# A nanobody at the strands and loop of a DUF167 protein

The target is a DUF167 domain-containing protein from *Sulfurimonas* sp.

Target sequence: MKAKNLKHLFYEWQGDILVLNILGTPAAKRDVVGKVKGNQLKVSVKAQPVAGRATDYMVAFLAKEFGIKISDFEVVYGRESIHKQLRIKAPKKLPKEIKYE

Starting nanobody, numbered sequentially rather than by an antibody scheme: QVQLVESGGGLVQAGGSLRLSCVVSGSDFDIFGVGWYRQAPGKQRELVAAIAGSGNPFYVDSVKGRFTISKDNAKKTVYLQMNSLKPEDTADYFCNLGDRFNFTKQVWGQGTQVTVSS

Every structure and outcome here is computed, and no affinity has been measured.

## The target's strands and the CDRs

The first variant applies Gly33Leu, Ala50Arg and Asn102Asp to the starting nanobody, which serves as the template. Gly33 in CDR1 shares a backbone hydrogen bond with the target's Val76, Ala50 in CDR2 lies against the target's Tyr77, and Asn102 in CDR3 has no lasting contact. The combination is predicted to be strongly harmful and is dropped. No reliable binding pose emerges, perhaps because two long side chains enter places where the chains approach closely.

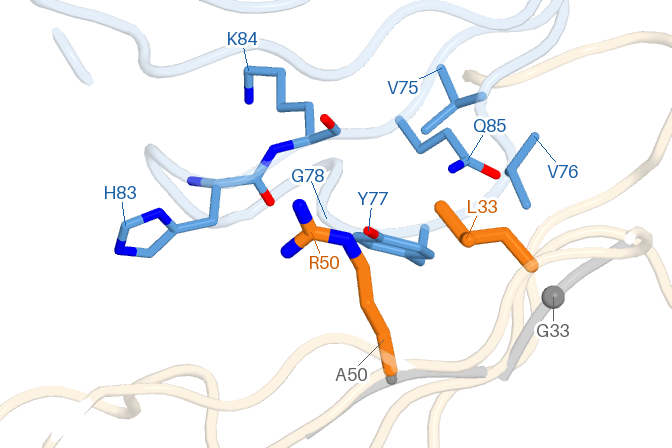
Ala50Arg and Gly33Leu, laid onto the template's pose near the target's Val76 and Tyr77, with old side chains gray, new ones orange and target residues blue. Only one of the repeated predictions is pictured each time, with dashes for its possible hydrogen bonds; the description keeps to bonds found in a majority of the models.

Phe101Gly and Thr104Arg both fall in CDR3. Phe101 rests on the target's Asp56, Val59, Ile70 and Phe73 and bonds backbone to backbone with that last residue, while Thr104 holds no steady contact. This pair is predicted to be helpful and enters the template. Gly101 only grazes the target and Arg104 finds no stable partner, but the binder's Asp99 now packs against the target's Arg79. A more flexible loop may settle better, although the contacts do not really explain the gain.

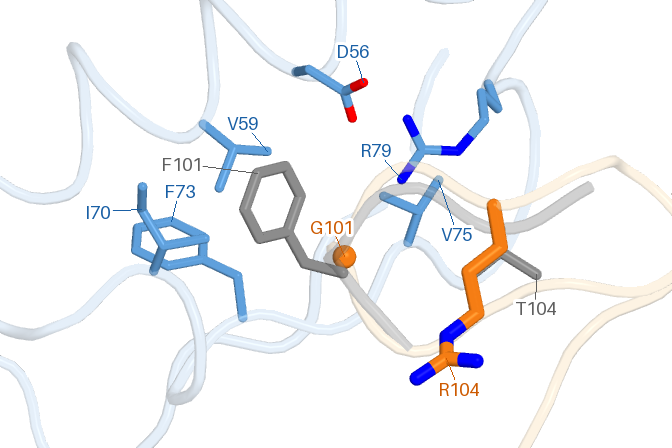
Phe101Gly and Thr104Arg, with the target's Asp56, Val59, Ile70, Phe73 and Arg79.

Ala52Val enlarges a CDR2 residue that brushes the target's Val76 and Gln85, and Gly101Ala adds a methyl group where CDR3 skims the target's Asp56, Phe73 to Val75, and Arg79. Together they are predicted to be very harmful, so the template stands. The complex cannot be placed with confidence. Branched valine may crowd the strand, or alanine may alter the loop's shape.

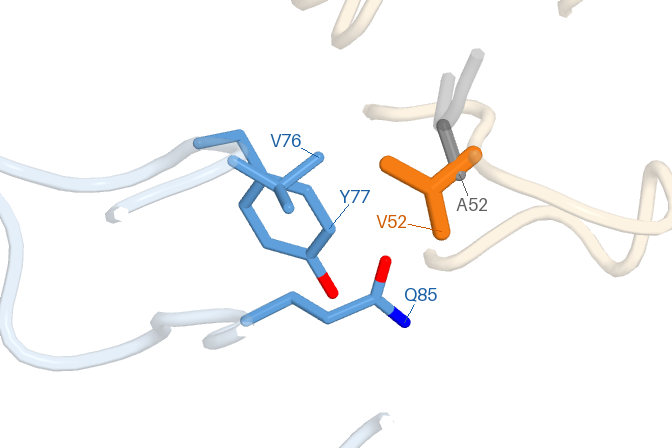
Ala52Val beside the target's Val76, Tyr77 and Gln85.

Another variant combines Ala50Leu, Arg100Tyr and Gly101Ala. Ala50 meets the target's Tyr77, Arg100 forms a salt bridge with the target's Glu74, and Gly101 makes only glancing contacts. The set is predicted to be severely harmful and is discarded. No dependable pose remains. Tyrosine cannot supply the positive charge that a glutamate invites, and leucine may be too large at position 50.

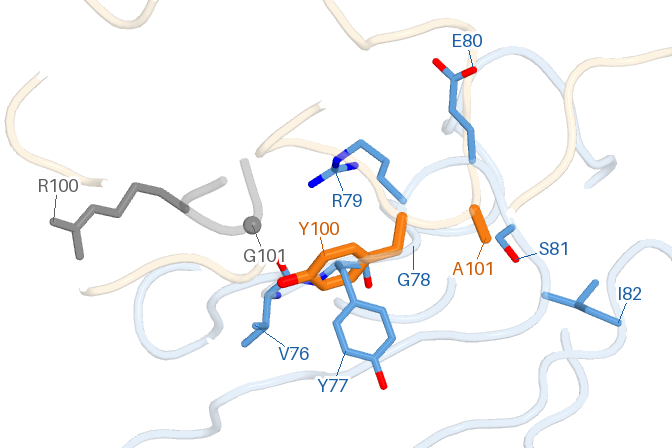
Arg100Tyr and Gly101Ala, laid onto the template's pose near the target's Val76 to Ile82.

## Around the target's Arg79

Gly98Ser, Gly101Tyr and Gln106Asp all alter CDR3. Gly98 lightly touches the target's Val75 and Val76, Gly101 skims the nearby surface, and Gln106 lies along the target's Arg79. The variant is predicted to be helpful and becomes the template.

Asp106 keeps the packing on Arg79 and adds a salt bridge. Ser98 grazes the target's Val75 to Tyr77, and Tyr101 has no steady contact. The nanobody also shifts, giving up the backbone bonds from its Gly33 and Asp99 to the target's Val76 and Val75, along with Asp99's packing on Arg79. The new charge pair is a plausible source of the gain, though it arrives with two other edits.

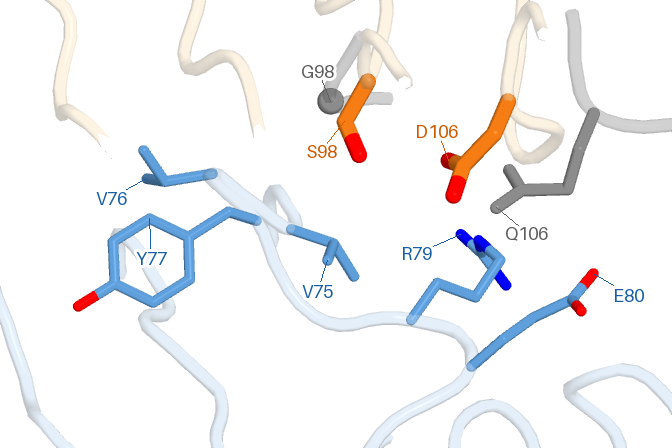
Gln106Asp and Gly98Ser, with the target's Val75, Val76, Tyr77 and Arg79.

Asp28Thr changes a CDR1 residue with no steady contact, while Asp106Glu lengthens the acid paired with the target's Arg79. These edits are predicted to be harmful and are not kept. Glu106 preserves both the packing and the salt bridge, and Thr28 remains unengaged, so the contacts leave the decline unexplained. A longer acid may cost more to hold in place, or the charge lost at position 28 may matter.

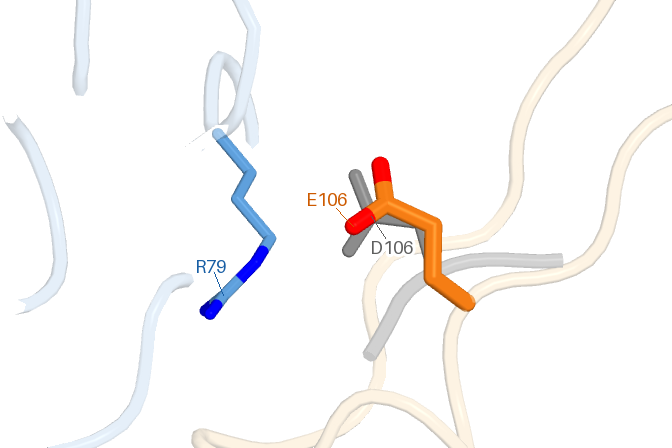
Asp106Glu beside the target's Arg79.

Phe58Arg replaces a CDR2 ring that packs against the target's Tyr77 and His83, and Asp106Thr removes the charge facing the target's Arg79. Predicted to be strongly harmful, the pair is set aside. There is no trustworthy pose, which would fit the simultaneous loss of aromatic packing and a salt bridge.

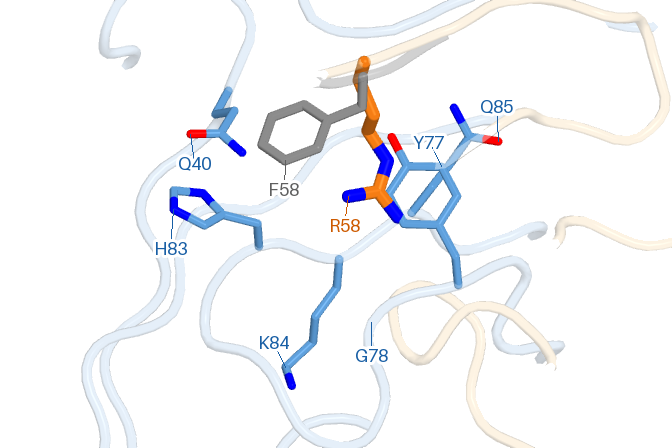
Phe58Arg, laid onto the template's pose near the target's Gln40, Tyr77 and His83.

Ala50Trp and Arg104Tyr introduce two aromatic side chains. Ala50 sits against the target's Tyr77, and Arg104 by now brushes the target's Ile70, Ser71, Phe73 and Arg79. The variant is predicted to be very harmful and leaves the template unchanged. Its pose is unresolved. Aromatic rings often pair well, but the space that alanine fills beside Tyr77 probably cannot take an indole.

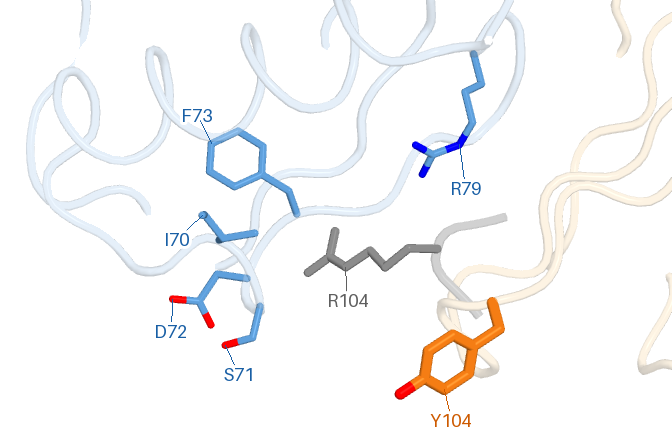
Arg104Tyr, laid onto the template's pose near the target's Ile70, Ser71, Phe73 and Arg79.

## CDR3 along the target's Glu74 and Val75

Ser98Ala removes a hydroxyl that lies near the target's Val75 to Tyr77. With it, Arg100His shortens a side chain that packs and forms a salt bridge with the target's Glu74, while sitting close to the like charge of the target's Arg87. The two are predicted to be severely harmful and are dropped. No confident placement is found. Histidine is mostly uncharged at neutral pH, so any relief from repulsion probably comes at the price of the salt bridge.

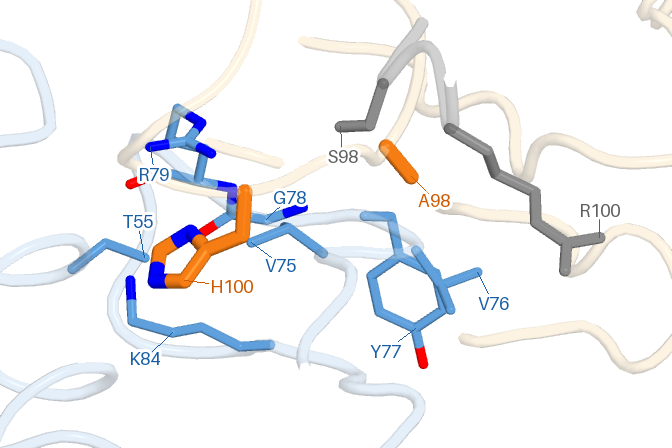
Arg100His and Ser98Ala, laid onto the template's pose near the target's Val75, Tyr77 and Arg79.

Ser98Met and Arg100Tyr put different side chains in the same places, where serine grazes the strand and arginine pairs with the target's Glu74. This variant is also predicted to be strongly harmful, and the template stays. Without a reliable pose the cause is uncertain, but methionine may be too long to fit, and the positive charge is again missing.

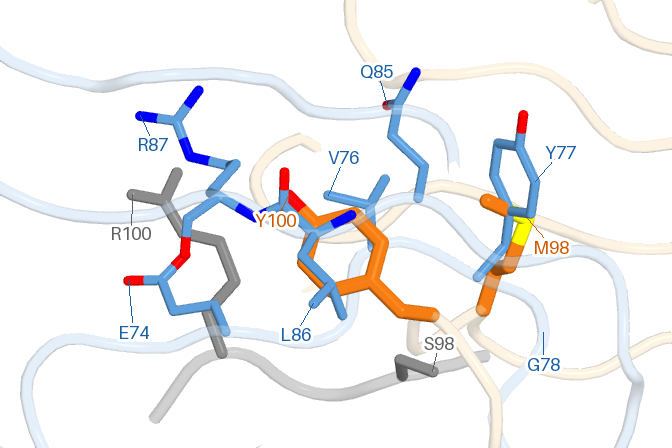
Arg100Tyr and Ser98Met, laid onto the template's pose near the target's Glu74, Val76 and Arg87.

Gly33Tyr, Arg104Gln and Asp106Tyr come together. Gly33 just reaches the target's Val76, Arg104 has light contacts that include the target's Phe73 and Arg79, and Asp106 holds the salt bridge to Arg79. The trio is predicted to be very harmful and is not retained. The nanobody finds no settled position, possibly because the acid is gone and a ring now occupies the room left by glycine.

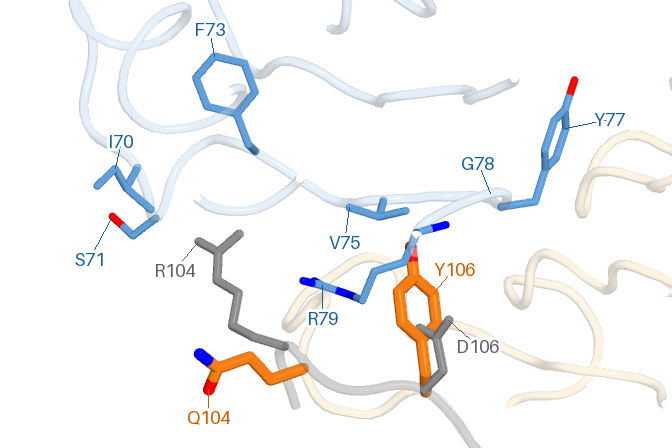
Asp106Tyr and Arg104Gln, laid onto the template's pose near the target's Ile70, Phe73 and Arg79.

## The target's helices and the Tyr77 patch

Phe32Asn in CDR1 and Asn102Val in CDR3 change residues with no steady contact in the template, although Phe32 lay on the target's Glu74 at the start. The pair is predicted to be helpful and is carried forward.

Asn32 stays free of the target, while Val102 packs on the target's Val59, in a helix. Hydrogen bonds appear elsewhere in CDR3: Ser98 bonds to the backbone of the target's Val75, the Arg100 backbone does the same, and the Asp99 backbone bonds to the target's Arg79. A small nonpolar contact may seat the loop so that these polar groups line up, but the share due to Phe32Asn is unknown.

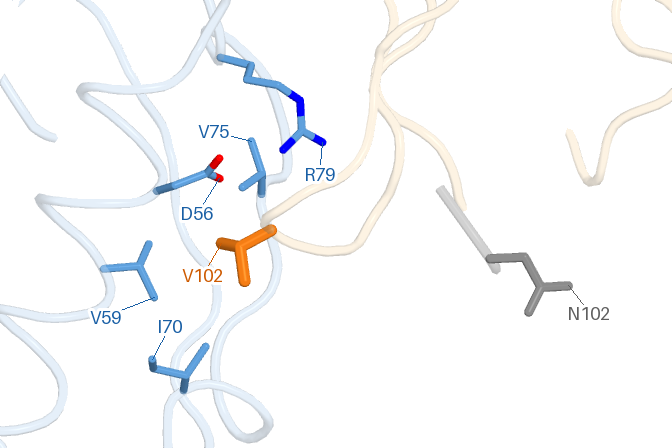
Asn102Val, with the old binder laid onto the new pose, near the target's Asp56, Val59 and Ile70.

Gly33Ala adds a methyl group next to the target's Val76, and Phe58Leu replaces the ring spanning the target's Tyr77 and His83. Although conservative, the edits are predicted to be strongly harmful and are discarded. Ala33 packs on Val76, the binder's Val102 gains the target's Asp56 and Ile70, and the Arg104 backbone bonds to the target's Arg79. However, Leu58 keeps only Tyr77, and Ser98 loses its hydrogen bond. The added contacts seem unable to make up for these losses.

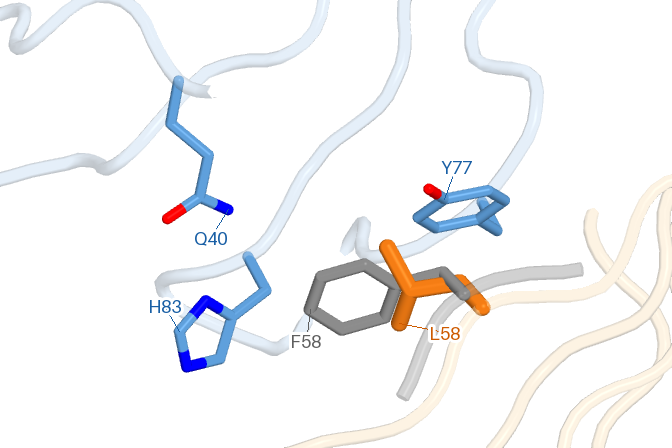
Phe58Leu beside the target's Gln40, Tyr77 and His83.

Ser98Arg replaces the serine bonded to the backbone of the target's Val75, and Arg104Gly strips a side chain that brushes the target's Arg79. The variant is predicted to be severely harmful, and the template is kept. No credible pose results. Arginine is probably too long to reproduce serine's close approach, and glycine may loosen the loop.

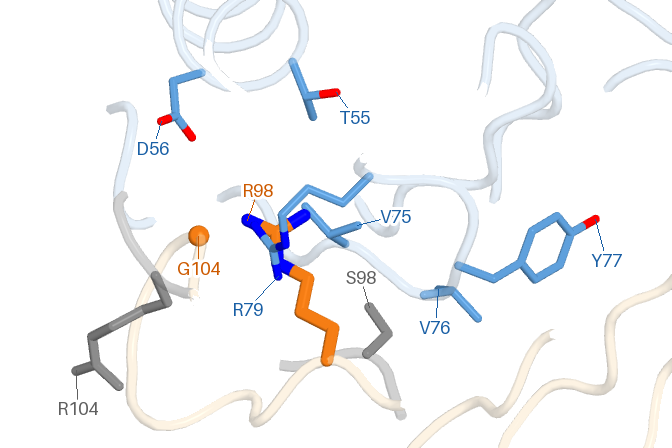
Ser98Arg and Arg104Gly, laid onto the template's pose near the target's Asp56, Val75 and Arg79.

Phe58His, Tyr101Gln and Val102Lys make three positions more polar. Phe58 covers the target's Tyr77 and His83, the Tyr101 backbone now bonds to the target's Arg79, and Val102 rests on the target's Val59. The combination is predicted to be very harmful and is dropped.

His58 keeps both partners, but Gln101 has no steady contact and Lys102 merely grazes the target's Ser71. The hydrogen bonds gained by the binder's Ser98, Asp99 and Arg100 disappear, and Arg100 packs against the target's Glu74 and like-charged Arg87. This suggests that much of the damage comes from unseating CDR3.

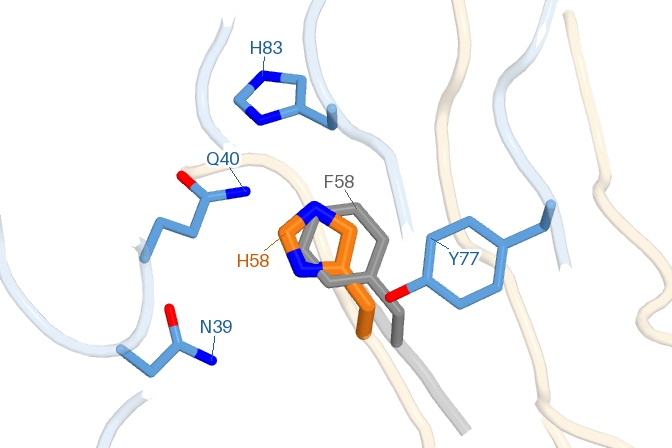
Phe58His beside the target's Gln40, Tyr77 and His83.

Ala50Leu and Phe58Leu change two residues that pack on the target's Tyr77, the latter also reaching His83. Arg104Tyr accompanies them, at a position just touching the target's Arg79. They are predicted to be strongly harmful and go no further. The pose is uncertain, suggesting that two leucines cannot match the fit of one methyl group and one flat ring.

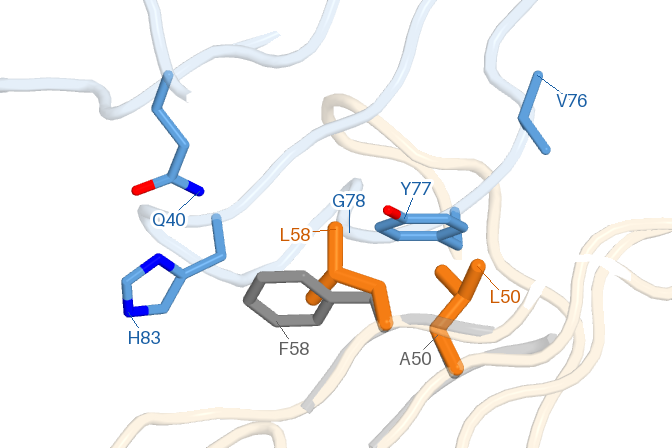
Phe58Leu and Ala50Leu, laid onto the template's pose near the target's Tyr77 and His83.

Val102Ile extends the side chain on the target's Val59, while Asp106Ala trims the one paired with the target's Arg79. This variant is predicted to be very harmful, so neither edit is kept. Ile102 has no lasting contact, and Ala106 only brushes the target's Glu80. The binder's Ser98 and Tyr101 lose their hydrogen bonds, though Arg100 gains packing on the target's Glu74. Losing the salt bridge may let the loop drift, so isoleucine is not necessarily at fault.

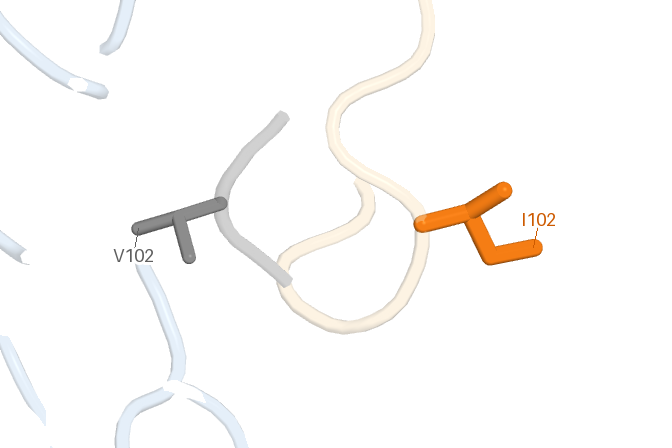
Val102Ile, with the old binder laid onto the new pose and no target residue close enough to be drawn.

Phe58Tyr adds a hydroxyl to the ring on the target's Tyr77 and His83, and Arg104Tyr again replaces the arginine that grazes the target's Arg79. The pair is predicted to be severely harmful and is set aside. No reliable pose forms. The hydroxyl may lack room or a partner, but Arg104Tyr, which has appeared only in harmful combinations, could equally be responsible.

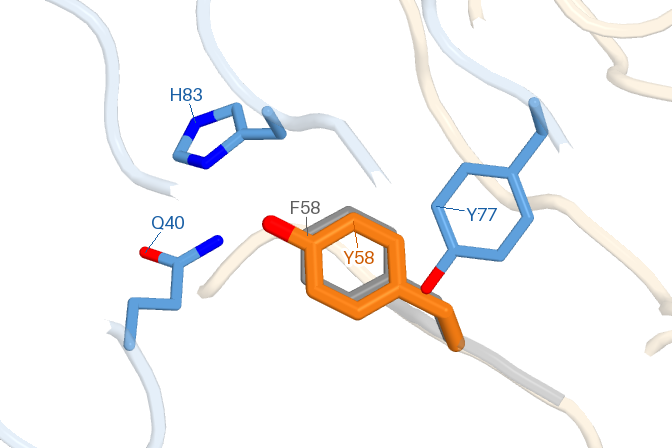
Phe58Tyr, laid onto the template's pose near the target's Gln40, Tyr77 and His83.

Phe58Trp enlarges that same ring. Arg100Leu changes the residue that forms a salt bridge with the target's Glu74 and a backbone bond with the target's Val75. Predicted to be strongly harmful, the variant does not replace the template. It has no confident pose, plausibly because leucine cannot pair with the acid and tryptophan overfills the patch.

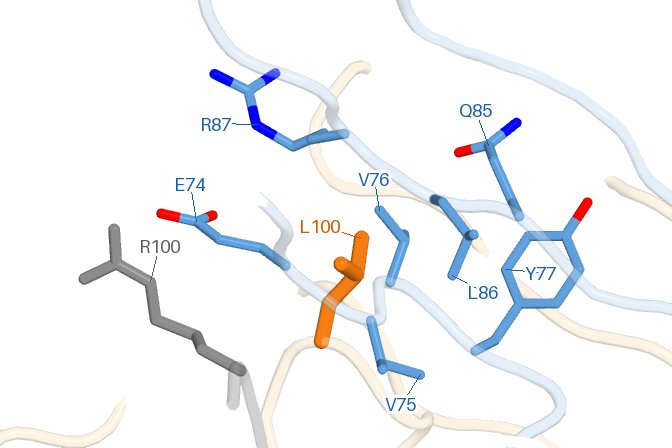
Arg100Leu, laid onto the template's pose near the target's Glu74, Val75 and Arg87.

## The assembled interface

The best design is the template established by Phe32Asn and Asn102Val, which also carries Gly98Ser, Tyr101 in place of the original phenylalanine, Thr104Arg and Gln106Asp. It is predicted to be far better than the starting nanobody, with a confidently modelled interface.

Final nanobody: QVQLVESGGGLVQAGGSLRLSCVVSGSDFDINGVGWYRQAPGKQRELVAAIAGSGNPFYVDSVKGRFTISKDNAKKTVYLQMNSLKPEDTADYFCNLSDRYVFRKDVWGQGTQVTVSS

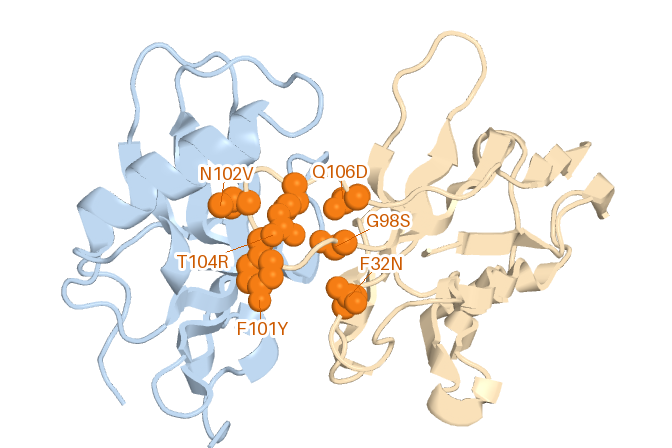
The whole final complex, with the target pale blue, the binder pale orange and the side chains that differ from the start as orange spheres.

The predictions favor a CDR3 held between two opposite charges, with Arg100 facing the target's Glu74 and Asp106 facing the target's Arg79. In between, the small, polar Ser98 and the Arg100 backbone bond to the target's Val75 backbone, while the backbones of Asp99 and Tyr101 engage Arg79. Toward the helices, nonpolar side chains are favored: Val102 lies on the target's Val59, and Phe103 packs on the target's Asp56 and Ile70, its backbone also bonding to Asp56.

At the target's Tyr77, the predictions favor a small Ala50 and the plain aromatic ring of Phe58, which also covers the target's His83. The unedited framework completes the surface, with Val60 on His83, Tyr37 and Leu47 on the target's Ser81, and Tyr37 and Trp108 on the target's Glu80.

Because every variant combines edits, the preferences at single positions remain inferences. Taken together, the predictions advise against adding bulk at binder positions 33, 50 and 98, removing the charge at 100 or 106, and replacing Phe58 or Arg104, even though the latter's contacts do not explain its value.